Side-chain swaps in a nanobody against a GUN4-like protein

The target was a GUN4-like domain-containing protein. Its site was a mostly helical surface that mixed charged, small and aromatic side chains, with a few loop residues alongside.

The target sequence: MIEDIKYSAFDEQAVKDILRKCWSLESSSSWTEENPASGQCNVTALVVQDNFGGEILKTLVNETWHFYNFIRGKRYDLTVDQFKVPPNYDDFPANREEAFTGINRTQYAYLSSRFDREYSQR

The starting nanobody: QVQLVESGGGLVQAGGSLRLSCAASGFTTSTYKVNWFRRAPGKEREFVAAIFPDEDITFYTDSVQGRFTISRDHAKNTVSLQMNSLRPEDTAVYYCAAKDLAIPSAGYYWGQGTRVTVSA

The predicted pose of the binder on its target:
Amino acid sequence: MIEDIKYSAFDEQAVKDILRKCWSLESSSSWTEENPASGQCNVTALVVQDNFGGEILKTLVNETWHFYNFIRGKRYDLTVDQFKVPPNYDDFPANREEAFTGINRTQYAYLSSRFDREYSQR
Amino acid sequence: QVQLVESGGGLVQAGGSLRLSCAASGFTTSTYKVNWFRRAPGKEREFVAAIFPDEDITFYTDSVQGRFTISRDHAKNTVSLQMNSLRPEDTAVYYCAAKDLAIPSAGYYWGQGTRVTVSA
């Protein structure tokens, strides 16, 4: 049987709360207790796209690409809390290949599986 | 049309082993993340194990780590779950589910489930 209902609606706050439980040193070497979203933008954009669709966008922050999501016509930066001041969003188009730059498949697999465990079918 | 069919469930005594199989049709597992989930009577469905495409990276929930092994057979287009050292708390209906990681927003395709009963 095919079931796909869990992906029809995006609840930003619920997803953000779950991601905070999932982020760790296993999903980013920059993770700290004080800044759990640090270095998580690539893996988070990928896992969010896997579950909720939409596009990945990027903007330049301190000469480094910052990735985030665009879902049903709205921007969502689920790792914005890593910054003291929110970035200026250029909303350049990006793709999964670009988002994988700078992370390894084990980091992505970790976050994807932790998210599956915490978010699970509702 | 994508279809998943689980098999290999049954009745086994605690300490025993079972091997579950998930046969896929309508796609190959080479681009799909394949998960096993289980649902015990009166409980919510829980994640058990996952296998990722490309590198066969695996992930397990804590309660099965070291006892269960997920693997993929590309020739048969199947994913298996070898379950060793079974305990009564492993009693559940086991489902395989697949998601195409090449297609954004693809949902999971689910099998109908196979029942595993572990007696004391």

Numbering ran sequentially along each chain, with no antibody scheme. Every structure and every verdict on binding came from computation, and none was checked by experiment.

In the starting model, the binder's Lys33, Asn35 and Tyr108 converged on target Asp116. Its Phe47, Phe52, Ile57 and Phe59 lay along the helical stretch from target Arg105 to Arg117, while CDR3 reached target Gln49 and Asp50.

The first variant, E55R+I57R+G107I, was far less likely to bind than the start, by the model. In CDR2, Glu55 had grazed target Arg105 and Ile57 had rested against it, while Gly107 in CDR3 had brushed target Asp4 and Tyr7. The variant could not be placed reliably. Two new arginines may have been repelled by the target's arginine, but no single swap could be blamed.

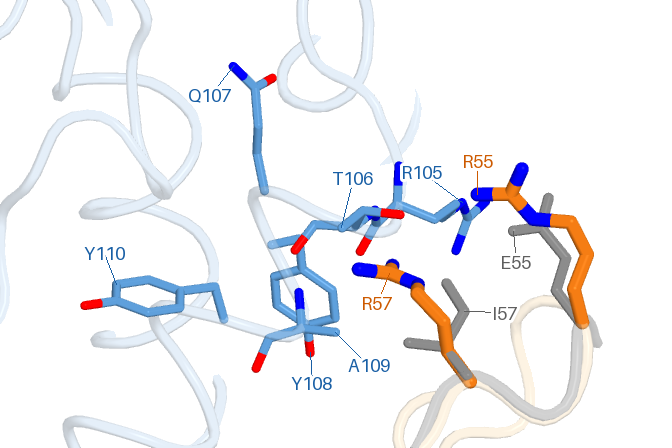
I57R and E55R, laid onto the earlier design's pose near target Arg105 to Tyr110, with old side chains gray, new ones orange and target residues blue. Only one of the repeated predictions is pictured each time, with dashes for its possible hydrogen bonds; the text follows the consensus of the predictions, so the two can differ.

P104S, in CDR3, scored about level with the start. Serine leaned on target Gln49 as proline had, suggesting that this contact did not need the ring. Framework Phe37 also picked up target Ser120, but the swap was not kept.

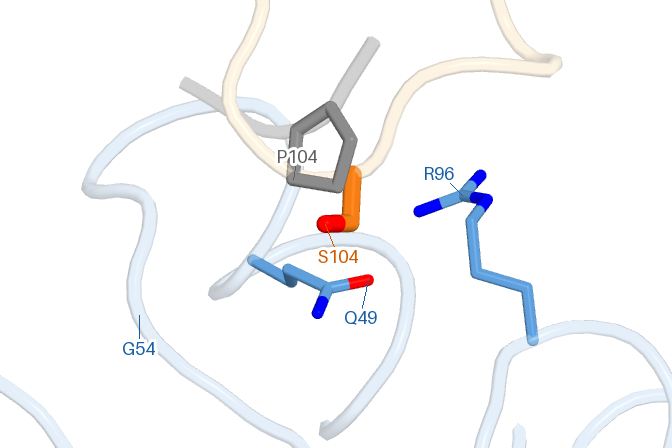
P104S beside target Gln49, Gly54 and Arg96.

With L101Y, predicted binding was far weaker than for the start. Leu101 in CDR3 had made only glancing contact with target Asp50, Arg96 and Tyr108, and with tyrosine the model found no dependable placement. The larger, rigid ring may not have fitted that space.

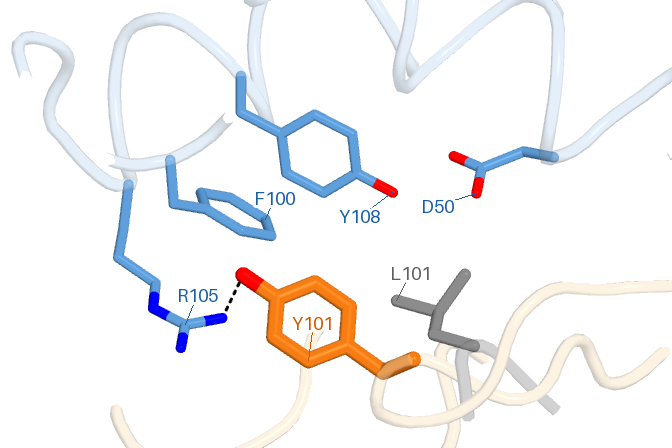
L101Y among target Asp50, Phe100, Arg105 and Tyr108.

E55D+K99R+A106S left predicted affinity essentially unchanged. Asp55 stayed at the fringe of target Arg105. In CDR3, Arg99 kept lysine's hydrogen bond to the backbone of target Asp50 and added one to target Asn51, while Ser106 lost alanine's faint contacts with target Tyr7 and Asp50. The extra bond brought no net gain in this company.

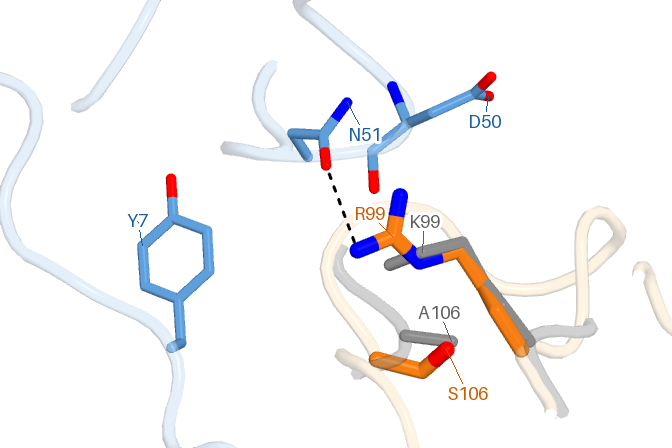
K99R and A106S near target Tyr7, Asp50 and Asn51.

E55G was about as likely to bind as the start, by the model. Glycine gave up the marginal contact with target Arg105, so the binder's glutamate had probably contributed little. The start remained the best design so far.

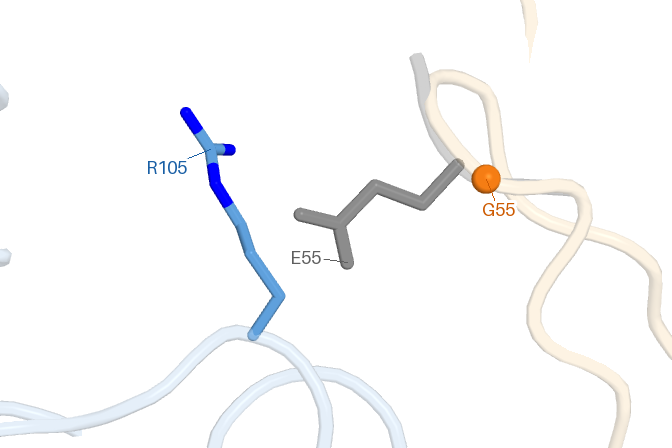
E55G next to target Arg105.

Y108R gave a better predicted binder. At this CDR3 position, tyrosine's hydrogen bond to target Asp116 became a salt bridge, and arginine's reach and positive charge plausibly suited the carboxylate. The binder's Phe59 also traded target Arg114 for Ala109. This variant became the best design so far.

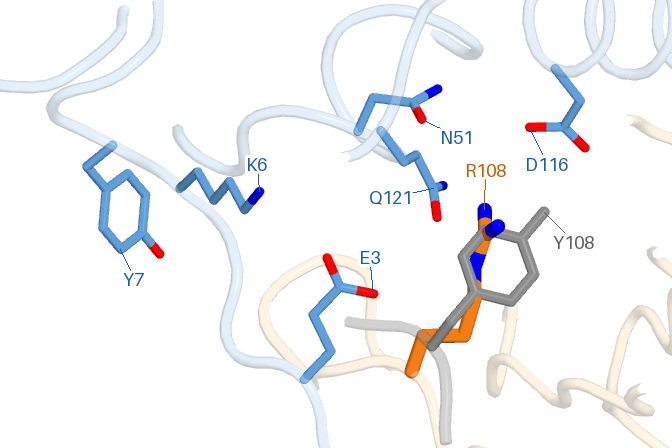
Y108R with target Glu3, Asn51, Asp116 and Gln121.

On that background, S105L scored below the best design so far. Ser105 in CDR3 had skimmed target Ile5 and Tyr7, whereas leucine settled against target Gly53. Its bulk may have kept the loop from seating well despite the new contact, and it was dropped.

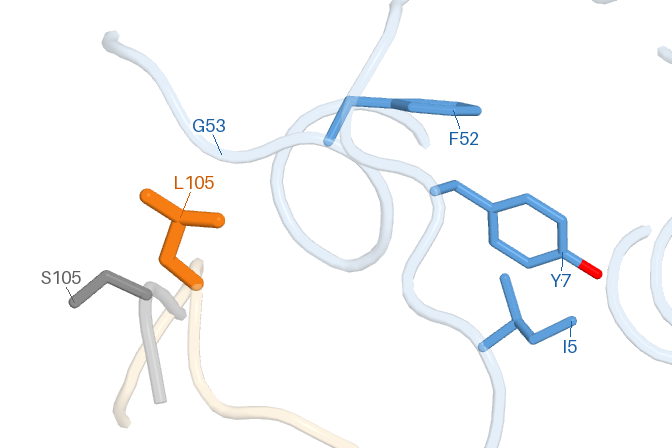
S105L near target Ile5, Tyr7, Phe52 and Gly53.

Predicted affinity was much lower with R108N. The salt bridge to target Asp116 vanished, leaving only a faint touch on target Ile5. Asparagine was probably too short to reach the aspartate, as both tyrosine and arginine had done. Arginine stayed.

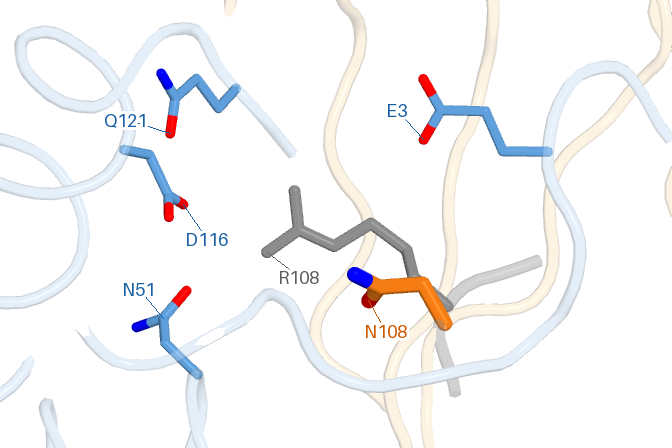
R108N with target Glu3, Asn51, Asp116 and Gln121.

S105G made predicted binding stronger. In place of serine's light contacts with target Ile5 and Tyr7, the binder's main chain now hydrogen-bonded to the main chain of target Gln49 and Asp50. Small, flexible glycine presumably let the loop draw closer, a reading that also fitted leucine's poorer showing. The best design so far now carried Y108R+S105G.

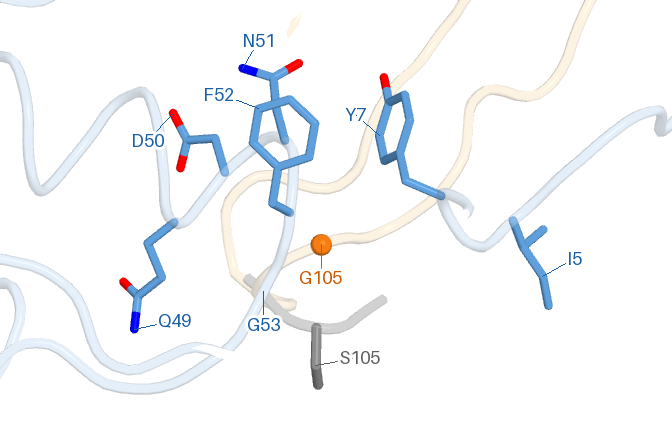
S105G beside target Ile5, Tyr7 and Gln49 through Gly53.

Against that design, D54Q scored about the same. Asp54 in CDR2 had lain against target Arg105 and formed a salt bridge with it. Glutamine offered a neutral hydrogen bond instead, which apparently served about as well.

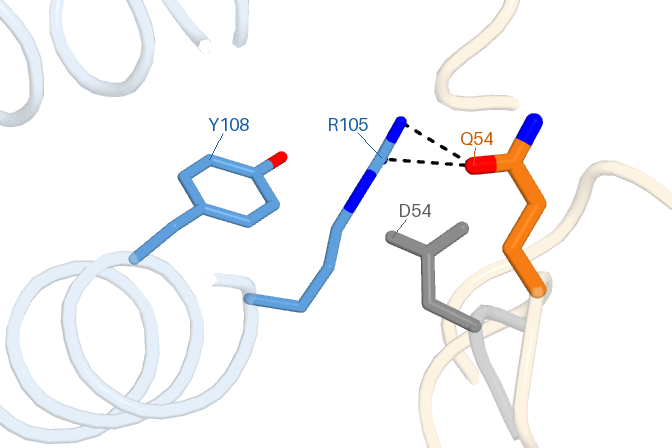
D54Q near target Arg105 and Tyr108.

D54H made no real difference to predicted binding. Histidine simply rested against target Arg105, without the salt bridge. Together with the glutamine result, this suggested that the charge pair was dispensable, perhaps because water competed for both partners. The binder kept Asp54.

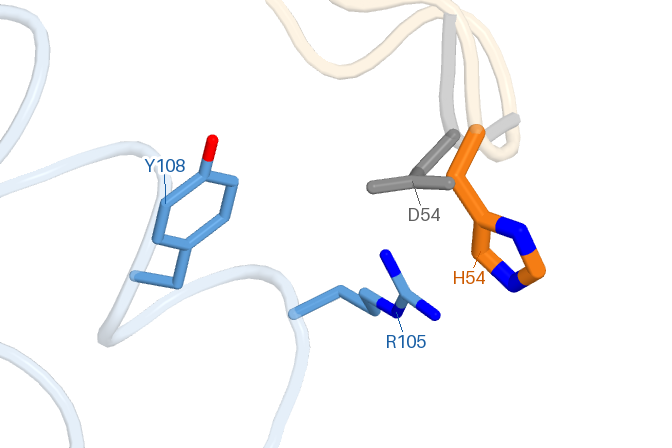
D54H near target Arg105 and Tyr108.

With Y109S, predicted affinity held roughly steady. This CDR3 position lost its contact with target Ile2, and the binder's Lys99 lost its hydrogen bond to the backbone of target Asp50. Neither interaction seemed essential, and the swap was not carried forward.

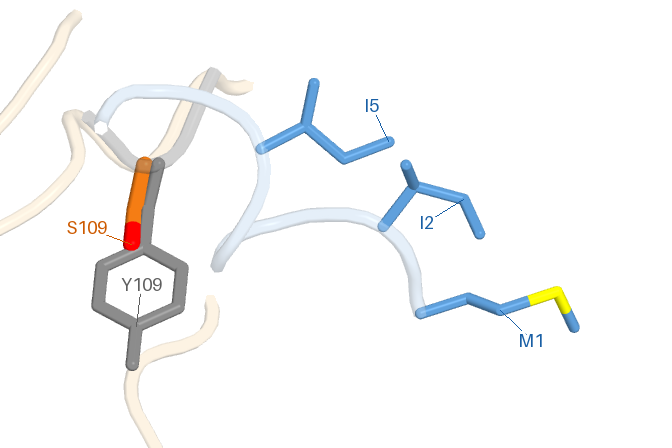
Y109S beside target Met1, Ile2 and Ile5.

N35H+F59D+Y109W was a far poorer predicted binder than the best design so far. His35 in CDR1 preserved the hydrogen bond to target Asp116, and Trp109 met target Met1 instead of Ile2. In CDR2, Phe59 had covered target Tyr110, Ser113 and Arg114; aspartate sat against Ser113, hydrogen-bonded to it and formed a salt bridge with target Arg117. Meanwhile, framework Phe47 came away from target Ser113 and Asp116. The new polar bonds may not have repaid the lost nonpolar contact, although the three swaps were never separated.

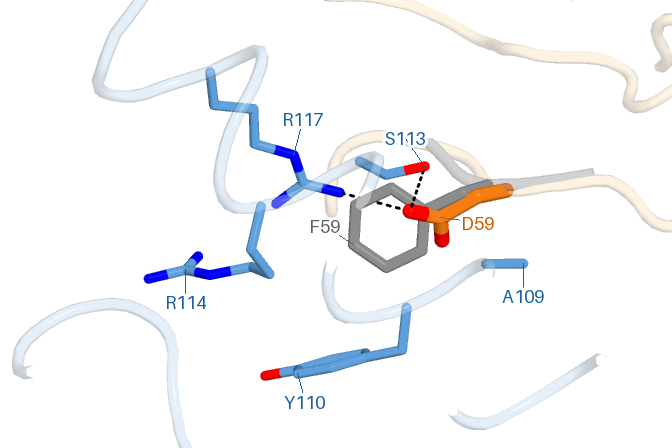
F59D with target Ala109, Tyr110, Ser113, Arg114 and Arg117.

F59I+G107A+R108W scored above the best design so far, and all three swaps were kept. Ile59 held on to target Tyr110 and Ser113 while exchanging Arg114 for Ala109. Ala107 grazed only target Asp4, where glycine had also brushed Ile5 and Lys6. Trp108 lay against target Asp116, giving up arginine's salt bridge there and its main-chain hydrogen bond with target Asp4. The binder also lost Phe47's contact with target Asp116 and Lys99's bond to target Asp50. A closer fit in shape may have outweighed these losses, but the contacts did not clearly explain the gain or tie it to one swap.

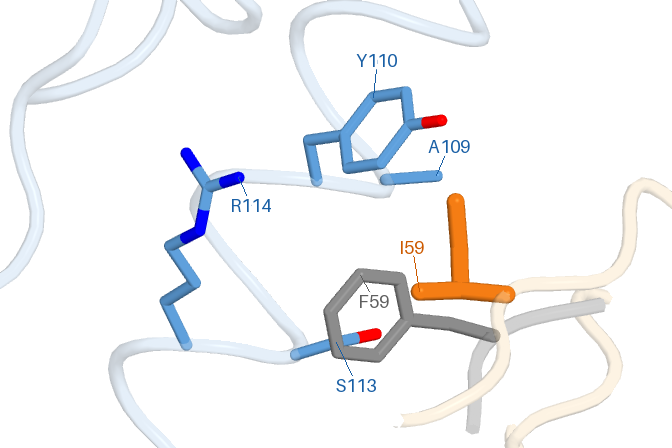
F59I with target Ala109, Tyr110, Ser113 and Arg114.

From there, I59F+L101V+W108Y made predicted binding much weaker. Phe59 retained target Tyr110 and Ser113 but lost Ala109. Leu101 had by now settled against target Asp50, whereas the shorter valine only skimmed that residue and target Arg96 and Tyr108. The binder's own Tyr108 stayed against target Asp116 and added a hydrogen bond to it. Its Lys99 regained the bond to target Asp50, and framework Trp110 reached target Ile5. Looser packing may have cost more than these additions returned, though any of the swaps could have been responsible.

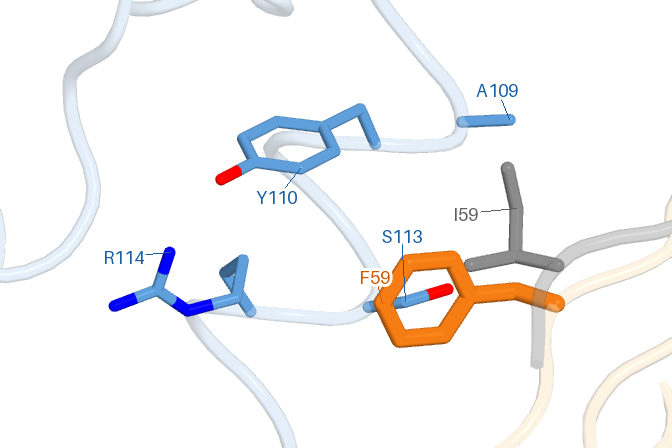
I59F with target Ala109, Tyr110, Ser113 and Arg114.

The best design overall therefore carried F59I+S105G+G107A+Y108W relative to the start. It was a far better predicted binder than the start, and its interface was modelled with confidence.

Its sequence: QVQLVESGGGLVQAGGSLRLSCAASGFTTSTYKVNWFRRAPGKEREFVAAIFPDEDITIYTDSVQGRFTISRDHAKNTVSLQMNSLRPEDTAVYYCAAKDLAIPGAAWYWGQGTRVTVSA

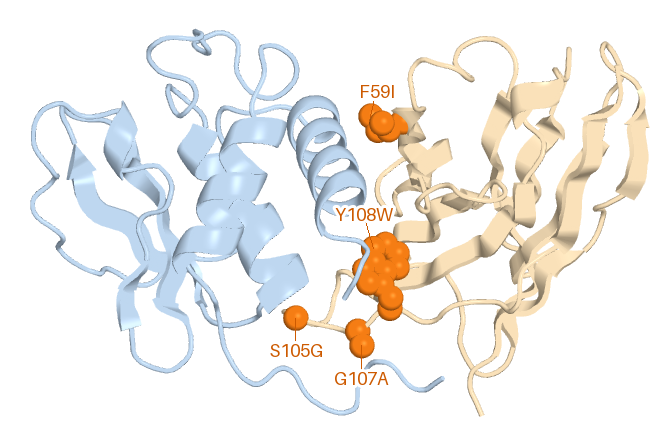
The whole final complex, with the target pale blue, the binder pale orange and side chains that differ from the start as orange spheres.

So what did this target want from a binder? The predictions favored surrounding target Asp116, with a salt bridge from Lys33, a hydrogen bond from Asn35 and a side chain at binder position 108 long enough to reach it. Arginine scored above tyrosine there, and tryptophan served in the best combination. Along the helix, the favored design laid aromatic Phe47 and Phe52 and branched Ile57 and Ile59 over target Arg105 through Arg117, though none of these was tested alone. In CDR3, the predictions preferred glycine at 105, for main-chain bonds to target Gln49 and Asp50, and leucine at 101. Binder positions 54, 55, 104 and 109 tolerated the single swaps tried.

The predictions argued against bulk at binder position 105, tyrosine at 101 and a short side chain at 108. Less certainly, because they came in combinations, they disfavored arginines facing target Arg105 and aspartate at binder position 59. On the whole they appeared to favor a snug fit, since an added hydrogen bond or salt bridge did not reliably raise predicted affinity.